The target is a ThuA-like domain-containing protein from Lentisphaeria, possibly a single domain of the full protein. The site is made mostly of loops and neighbouring strands, with nonpolar side chains set among charged ones.

Target sequence: MIYFFADNHYGVHPGKVIYEHLPVELKEKITFFNDEWEPLEHSDWNRDCELLILNMIGATCDQPHPGADAEKRVRSYLERGGDVLLLHGSSAAFWMWDWWRPLVGERWVRPNDPDGMEASTHPKKPYLVTRSKTRHPLAARLREMNLPTDEIYTNLENTCPCVRLMETHIEEGTFVQCCEAISPWGGRLVSFIPGHEPAVTSNPGLIANIVTIIDYLQEKKVK

The starting design, a 64-residue minibinder: MRPSPLVREILESPADFLDAVEQRRGQGEPDALSEEDISEALRRHLASAAKRLRRRGEDPDALR

Backbone model:
């Protein structure tokens, strides 16, 4: 079972838009929650979860930030080698868990960061997302995208070794748009950064890339 | 009990990454990660770790 948790990103719902545009066959494999964190804390999702997809900031709905029961379940899932897809605002998720921040690869840095790092920013403009120079097998499967005006995450913090799969070259510099980190327990944590505004989260190239990443994370290793 | 930030940033995180790379190679994954991919991932991490250690006041010259 694939579990997909999404929330309100200051008036838009990028995870909901993405989910609604997924192929029907894939949606049938996904249990989707929008603005509902109680299942993260109180269901046994971590026992049968094959892939955890997050598109949640964790501070933008009327519900409290997920607590100790969610932390325990997320930790347990990762400890058994669970794979994670982190979409857009999820680079900022779970930031108060000091064991989580070192696993993300490229994390959003909030103001008043517990580690004292400089905050991330997100200029808004149209932009081109291109493949990084890498031999990682996922990168060759990803489409380059020419996206309309949207948030471009800049100054993400690298917290562990990760492989950059996509990037953008803008006036402000070159910034990661997709990367893979590997947890100490063998799980793959793929971050896919683009996708705030509905014009971007409904973009066919973006949806195709997310489907490709989900397929990659569902593929079993050769024995 | 808890390792210093220097030990975690320079030794443990890179070692965990390299162990994971070797495990995937042992599983026969074709075209997993090249030596260039590994080197670039480590280079970016160590540069970021040096920046973080300077902000904490720890000695980044240990990364050389």
């Amino acid at each position: 079972m694939i579990y997909f948790f999404a929330d309100n990103h200051y008036g838009v719902h990028p995870g909901k838009v993405i989910y609604e545009h997924l192929p029907v066959e894939l949606k049938e494999k996904i249990t989707f929650f929008n603005d509902e964190w109680e299942p993260l804390e109180h269901s046994d999702w971590n026992r049968d979860c094959e892939l955890l997809i997050l598109n949640m900031i964790g501070a933008t709905c009327d519900q409290p930030h997920p607590g100790a029961d969610a932390e325990k379940r997320v930790r347990s899932y990762l400890e058994r080698g669970g794979d994670v897809l982190l979409l857009h605002g999820s680079s900022a998720a779970f930031w108060m868990w000091d064991w989580w921040r070192p696993l993300v690869g490229e994390r959003w840095v909030r103001p008043n960061d517990p580690d004292g790092m400089e905050a991330s920013t997100h200029p808004k403009k149209p932009y081109l997302v291109t493949r990084s120079k890498t031999r990682h097998p996922l990168a060759a499967r990803l489409r380059e995208m020419n996206l309309p005006t949207d948030e471009i995450y800049t100054n993400l913090e690298n917290t562990c070794p990760c492989v950059r799969l996509m990037e953008t070259h803008i006036e402000e510099g070159t910034f990661v748009q997709c990367c893979e980190a590997i947890s100490p327990w063998g799980g793959r944590l793929v971050s896919f950064i683009p996708g705030h505004e509905p014009a971007v989260t409904s973009n066919p190239g973006l949806i195709a890339n997310i489907v490709t990443i989900i397929d990659y994370l569902q593929e079993k290793k050769v024995k | 009990m808890r390792p210093s930030p220097l030990v975690r940033e320079i030794l443990e995180s890179p070692a965990d990454f390299l162990d994971a790379v070797e495990q995937r190679r042992g599983q026969g994954e074709p075209d997993a990660l090249s030596e260039e991919d590994i080197s670039e991932a480590l280079r970016r991490h160590l540069a970021s770790a040096a920046k973080r250690l300077r902000r904490r006041g720890e000695d980044p010259d240990a990364l050389r």

The binder meets the site with two helices and the loop between them. Nothing here is measured: the structures and the effects on binding are all computed predictions.

## Design 1: R44→E/R56→N

How does R44→E/R56→N affect affinity for the target? It has no discernible predicted effect.

Both positions lie in helix 2. Binder R44 sits against the similarly charged target R164, and glutamate turns that pairing into a salt bridge, though it also lies near target E106. Meanwhile, N56 gives up the salt bridge to target D115. Gains and losses may cancel, and the starting design remains the current lead.

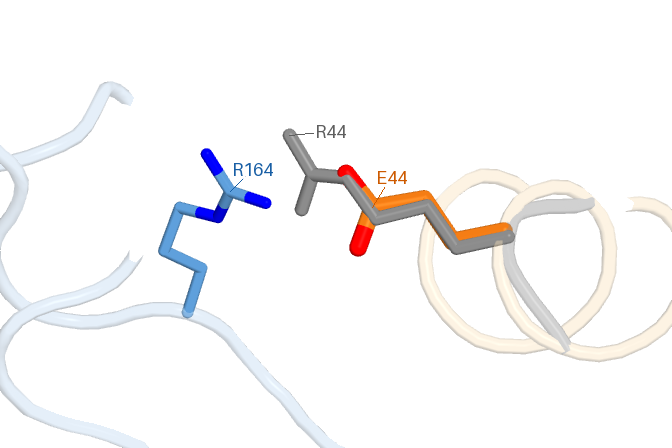
R44→E beside target R164, with the old side chain gray, the new one orange and the target blue. Each close-up shows one of several predicted models, with close polar atoms joined by dashes; only those that persist from model to model count as bonds in the text.

## Design 2: A41→V/H45→M

Is A41→V/H45→M an improvement over the current lead? No, it is predicted to be a large step backward.

In helix 2, A41 rests on target P161 and C162, while H45 touches target C160 and P161 and hydrogen-bonds to N158. The variant cannot be placed reliably on the target. Valine may crowd a tight spot, or methionine may be a poor substitute for a ring, but the two effects cannot be separated.

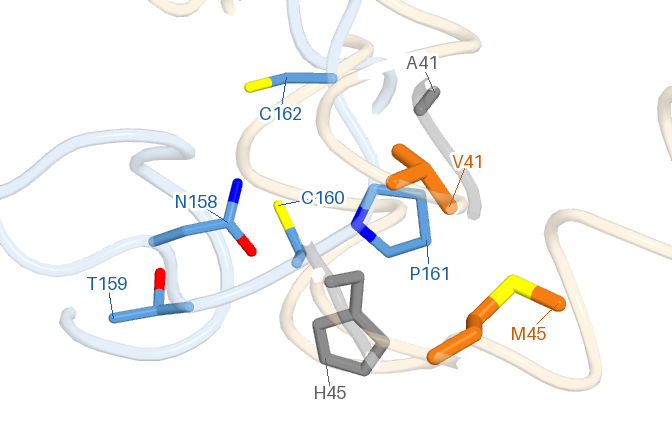
A41→V/H45→M laid onto the earlier pose, with target N158 through C162.

## Design 3: S48→Q

True or false: S48→Q binds less tightly than the current lead? True, its modelled binding is weaker.

S48, in helix 2, hydrogen-bonds to the backbone of target N158. Glutamine still touches N158 but loses the bond, perhaps because it is too long for the gap. Binder K51 also loses contact with target M117, and binder R56 its salt bridge to target D115. Serine stays.

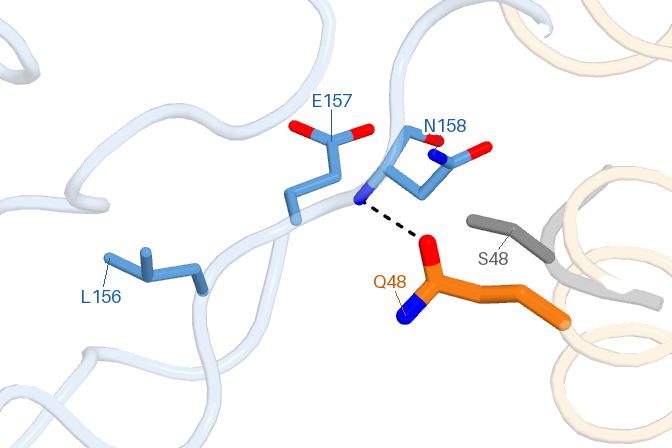
S48→Q with target L156, E157 and N158.

## Design 4: L33→K

Where does L33→K belong: stronger binder, weaker binder, or no change? It is predicted to be a much weaker binder.

L33, in the binder's connecting loop, lies against target H136 and V163. With lysine, no dependable pose emerges. A charge is probably costly where leucine provides nonpolar packing, and the mutation is dropped.

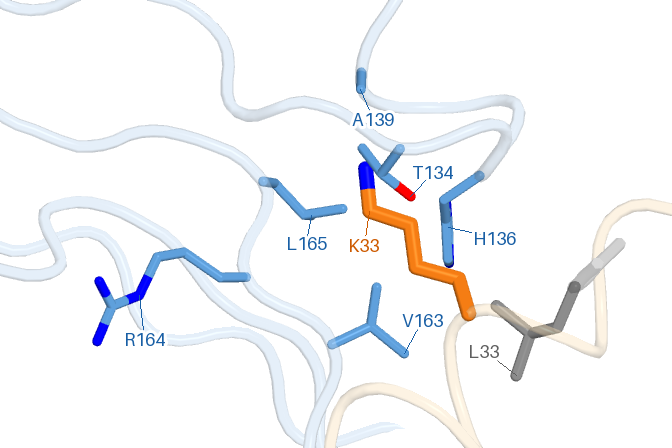
L33→K laid onto the earlier pose, among target residues including H136 and V163.

## Design 5: H45→F

Is binding increased, decreased or unchanged by H45→F? Predicted binding is increased.

Phenylalanine keeps histidine's contacts with target C160 and P161 and adds T159, while its backbone hydrogen-bonds to target N158. A larger, more hydrophobic ring plausibly covers this proline-containing loop better. This design becomes the current lead.

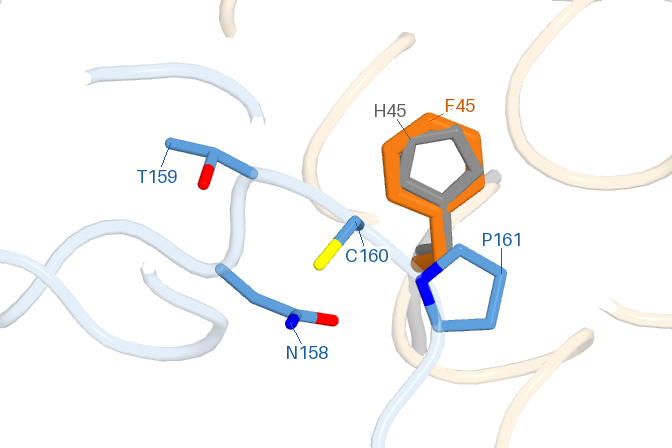
H45→F with target N158, T159, C160 and P161.

## Design 6: A62→G

What verdict would you give A62→G? Unfavourable; computed binding goes down.

Position 62, near the binder's C-terminus, makes no lasting target contact with either residue. Binder E9 gains a contact with target P102, but the contacts do not explain the decline. Alanine stays.

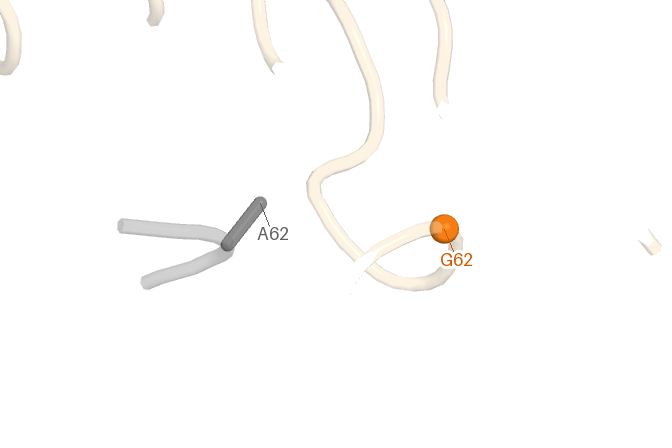
A62→G, with the old binder laid onto the new pose and no target residue near enough to draw.

## Design 7: R56→Y

What does R56→Y do to affinity? Predicted affinity decreases.

In the current lead, R56 of helix 2 only grazes target D115. Tyrosine hydrogen-bonds to that residue's backbone, so a new bond does not guarantee a gain. Losing a positive charge near an acidic loop might matter, though the contacts leave the cause open. Arginine is kept.

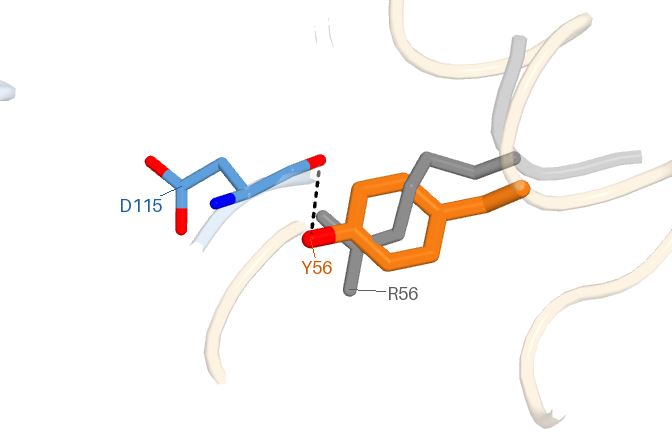
R56→Y beside target D115.

## Design 8: F17→V/S34→D

Does F17→V/S34→D improve on the current lead? No, modelled binding falls sharply.

In the connecting loop, D34 keeps serine's contact with target R135 and adds a salt bridge to it. In helix 1, however, V17 hardly reaches target P161, on which F17 rests, and binder A20 loses contact with target I182. The lost packing probably outweighs the salt bridge, although neither mutation is tested alone. Neither is kept.

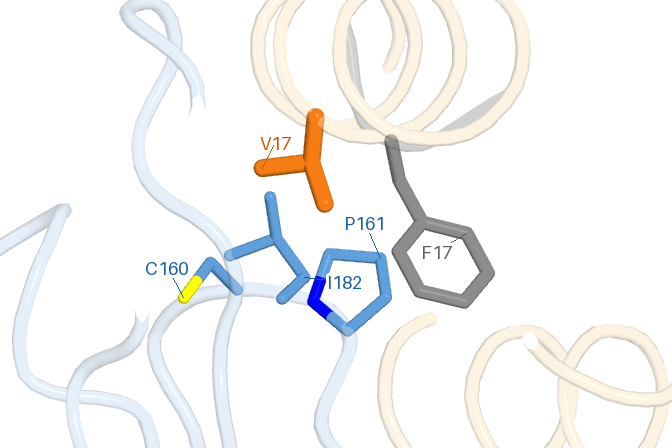
F17→V with target C160, P161 and I182.

## Design 9: F45→E

True or false: F45→E binds less tightly than the current lead? True, and the predicted loss is large.

Glutamate replaces the ring that covers target T159, C160 and P161, and the variant finds no convincing position on the target. This largely nonpolar patch probably offers a carboxylate little in return for shedding its water. F45 stays.

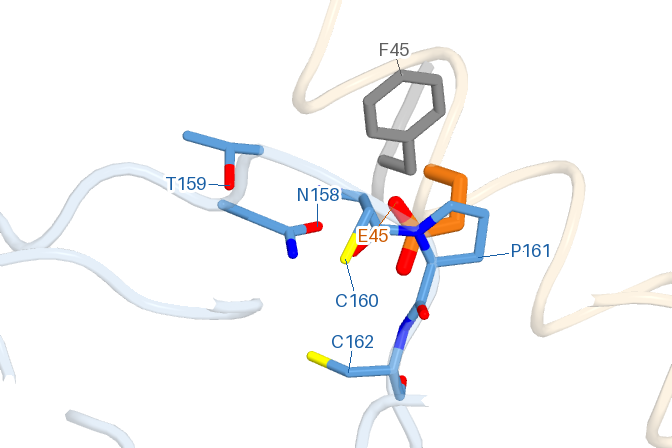
F45→E laid onto the earlier pose, with target N158 through C162.

## Design 10: S34→A

Does S34→A give a stronger binder, a weaker binder, or no change? The prediction is essentially no change.

Alanine lies against target R135 as serine does, suggesting that the hydroxyl adds little at this loop position. New contacts from binder F45 to target N158 and from binder R56 to target D115 bring no clear benefit. The current lead keeps serine.

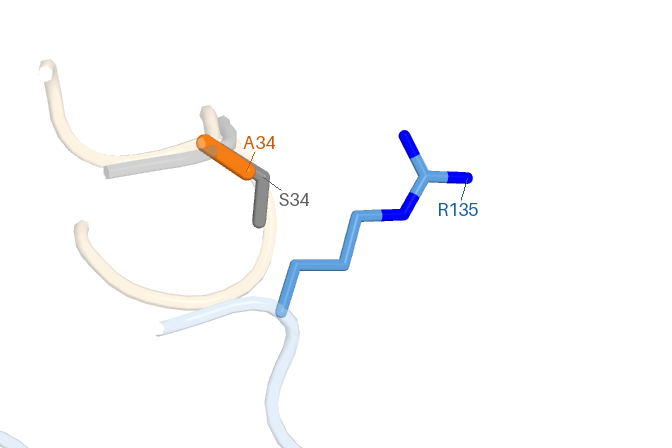
S34→A beside target R135.

## Design 11: D16→S/E29→V

Would you class binding after D16→S/E29→V as increased, decreased or unchanged? It is computed to be about unchanged.

D16, in helix 1, leans on target P184, whereas serine only brushes S183 and P184. In the binder's loop, V29 settles against target V222, which E29 scarcely reaches. These shifts may offset each other or simply matter little. Neither mutation is carried forward.

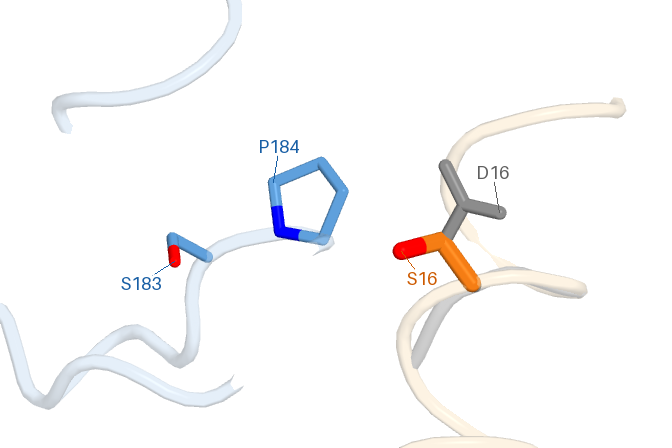
D16→S with target S183 and P184.

## Design 12: L42→Q

What is your verdict on L42→Q? Strongly unfavourable; predicted binding drops a long way.

L42, in helix 2, is among the binder residues gathered around target P161. With glutamine, the complex has no trustworthy pose. The amide may disturb local packing in this design, but there are no reliable new contacts to confirm that. Leucine stays.

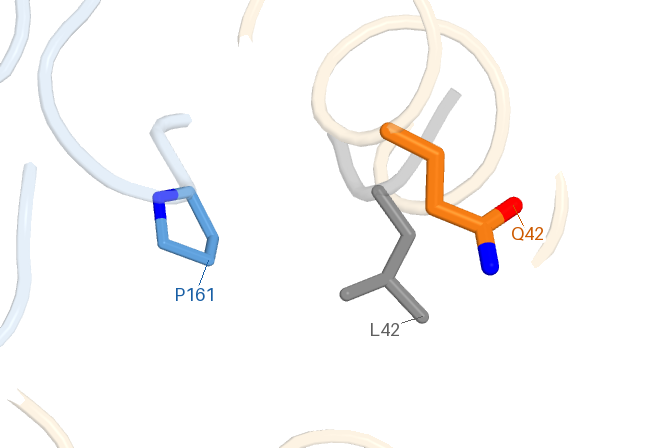
L42→Q beside target P161.

## Design 13: R24→I/R56→N

How does affinity respond to R24→I/R56→N? It is predicted to decrease greatly.

R24, in helix 1, forms a salt bridge with target E180 and touches target R188 despite their like charges, while binder R56 only skims target D115. The variant has no well-defined pose. Because R56→N also appears in the neutral design 1, suspicion falls on the loss of R24, though that mutation is never isolated. Both arginines remain.

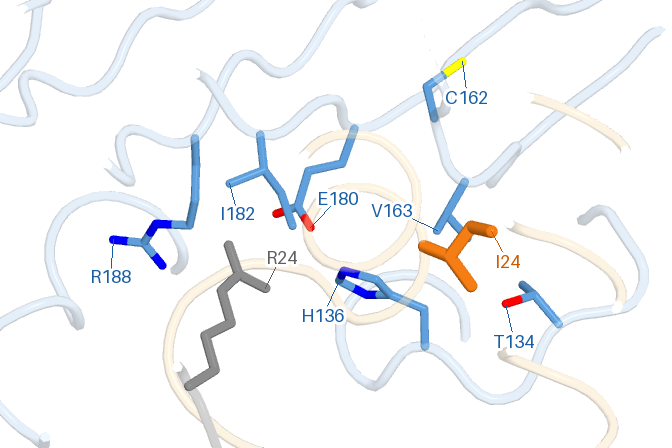
R24→I laid onto the earlier pose, among target residues including E180, I182 and R188.

## Design 14: P14→A/A20→I

Is P14→A/A20→I an improvement over the current lead? Yes, predicted binding improves.

Both positions lie in helix 1. A20 touches target I182, and the larger isoleucine spans I182 and P184, plausibly filling out a hydrophobic contact. Position 14 stays at the fringe of target P161, but replacing proline could help the helix, so the credit cannot be assigned. The gain comes despite binder R24 now lying near the like-charged target K221. This design becomes the current lead.

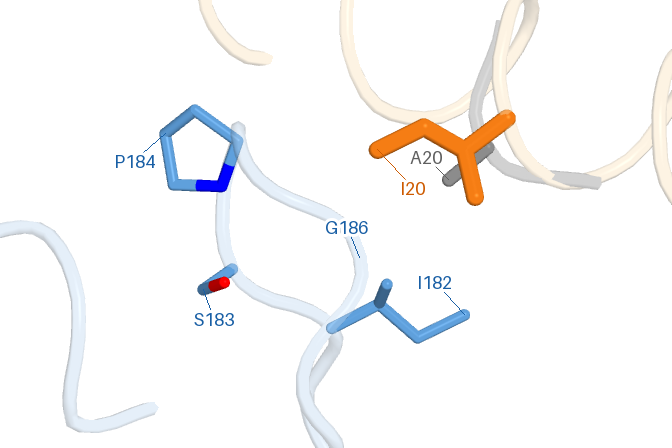
A20→I with target I182, S183, P184 and G186.

## Design 15: F17→Q/F45→V

True or false: F17→Q/F45→V binds less tightly than the current lead? True, it is expected to bind far less tightly.

Binder Q17 trades phenylalanine's contact with target P161 for C160 and I182, hydrogen-bonding to the I182 backbone. Binder V45 keeps the backbone bond to target N158 and still touches C160 and P161, but loses T159. Target P161 also gains binder A14 and loses binder L42. The new contacts apparently cannot replace the aromatic rings, though each ring's share is unknown. Both phenylalanines stay.

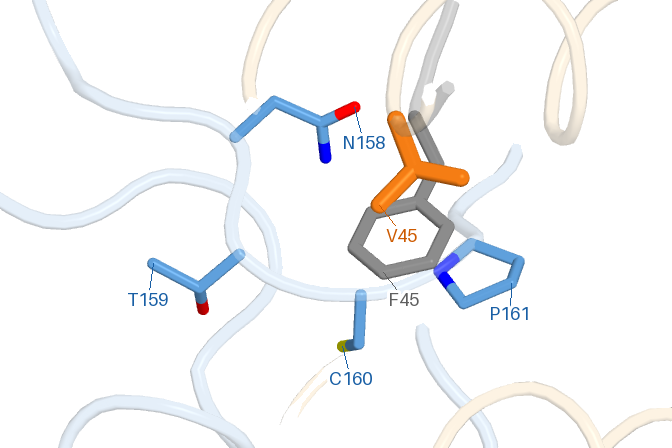
F45→V with target N158, T159, C160 and P161.

## Design 16: L42→K

Which bin fits L42→K: stronger binder, weaker binder, or no change? No appreciable change is predicted.

Lysine gives up leucine's contact with target P161 and forms no stable replacement, so that contact seems dispensable here. The contacts do not explain the contrast with glutamine. Lysine's long chain may carry its charge out to solvent, or the A14 and I20 now present may make the design more tolerant. The current lead keeps leucine.

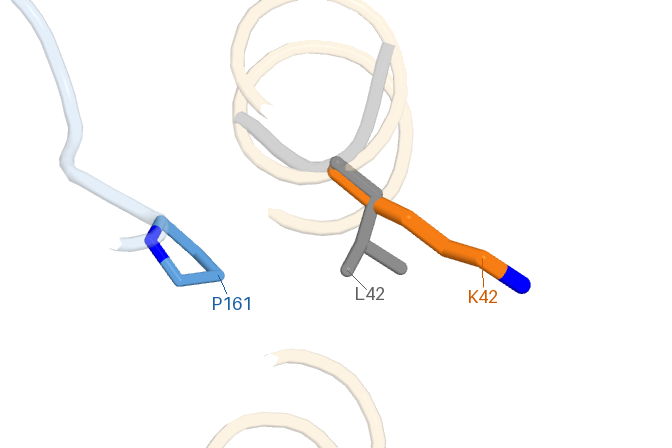
L42→K beside target P161.

## What the target wants

The best design is design 14, which carries P14→A/A20→I/H45→F. It is predicted to bind far better than the starting design, and its interface is modelled with confidence.

Its sequence: MRPSPLVREILESAADFLDIVEQRRGQGEPDALSEEDISEALRRFLASAAKRLRRRGEDPDALR

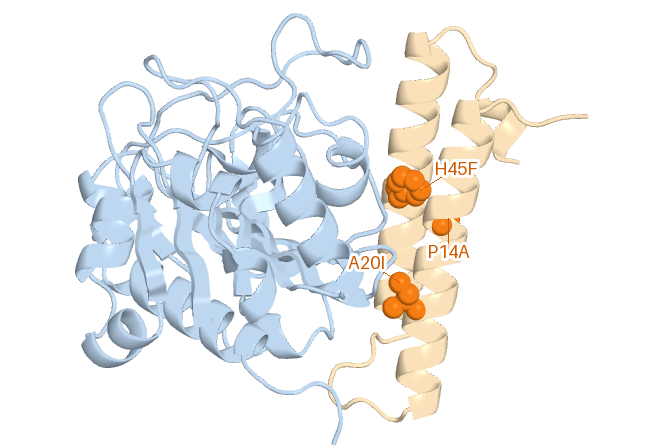
The final complex, with the target pale blue, the binder pale orange and the side chains changed by P14→A/A20→I/H45→F as orange spheres.

The predictions favour hydrophobic cover around target P161: aromatic rings at binder positions 17 and 45, with a small alanine at 41. The evidence is most direct for F45, since 17 and 41 change only in pairs. They also favour leucine at 33 against target H136 and V163, and isoleucine at 20, introduced with A14, across target I182 and P184.

Around this core, the favoured binder keeps a short serine at 48 to bond with the target backbone, and arginines at 24 and 56. Binder D37 hydrogen-bonds to target T134 through H136, and binder R52 pairs with target D115 and E157, though neither position is varied. Binder positions 16, 29, 34 and 44 appear more forgiving, while tolerance at 42 depends on the substitute or its background.

The predictions argue against lysine at 33, glutamate at 45, glutamine at 42 or 48, tyrosine at 56 and glycine at 62. They also disfavour giving up aromatic packing at the core, even when a new salt bridge or hydrogen bond comes in exchange.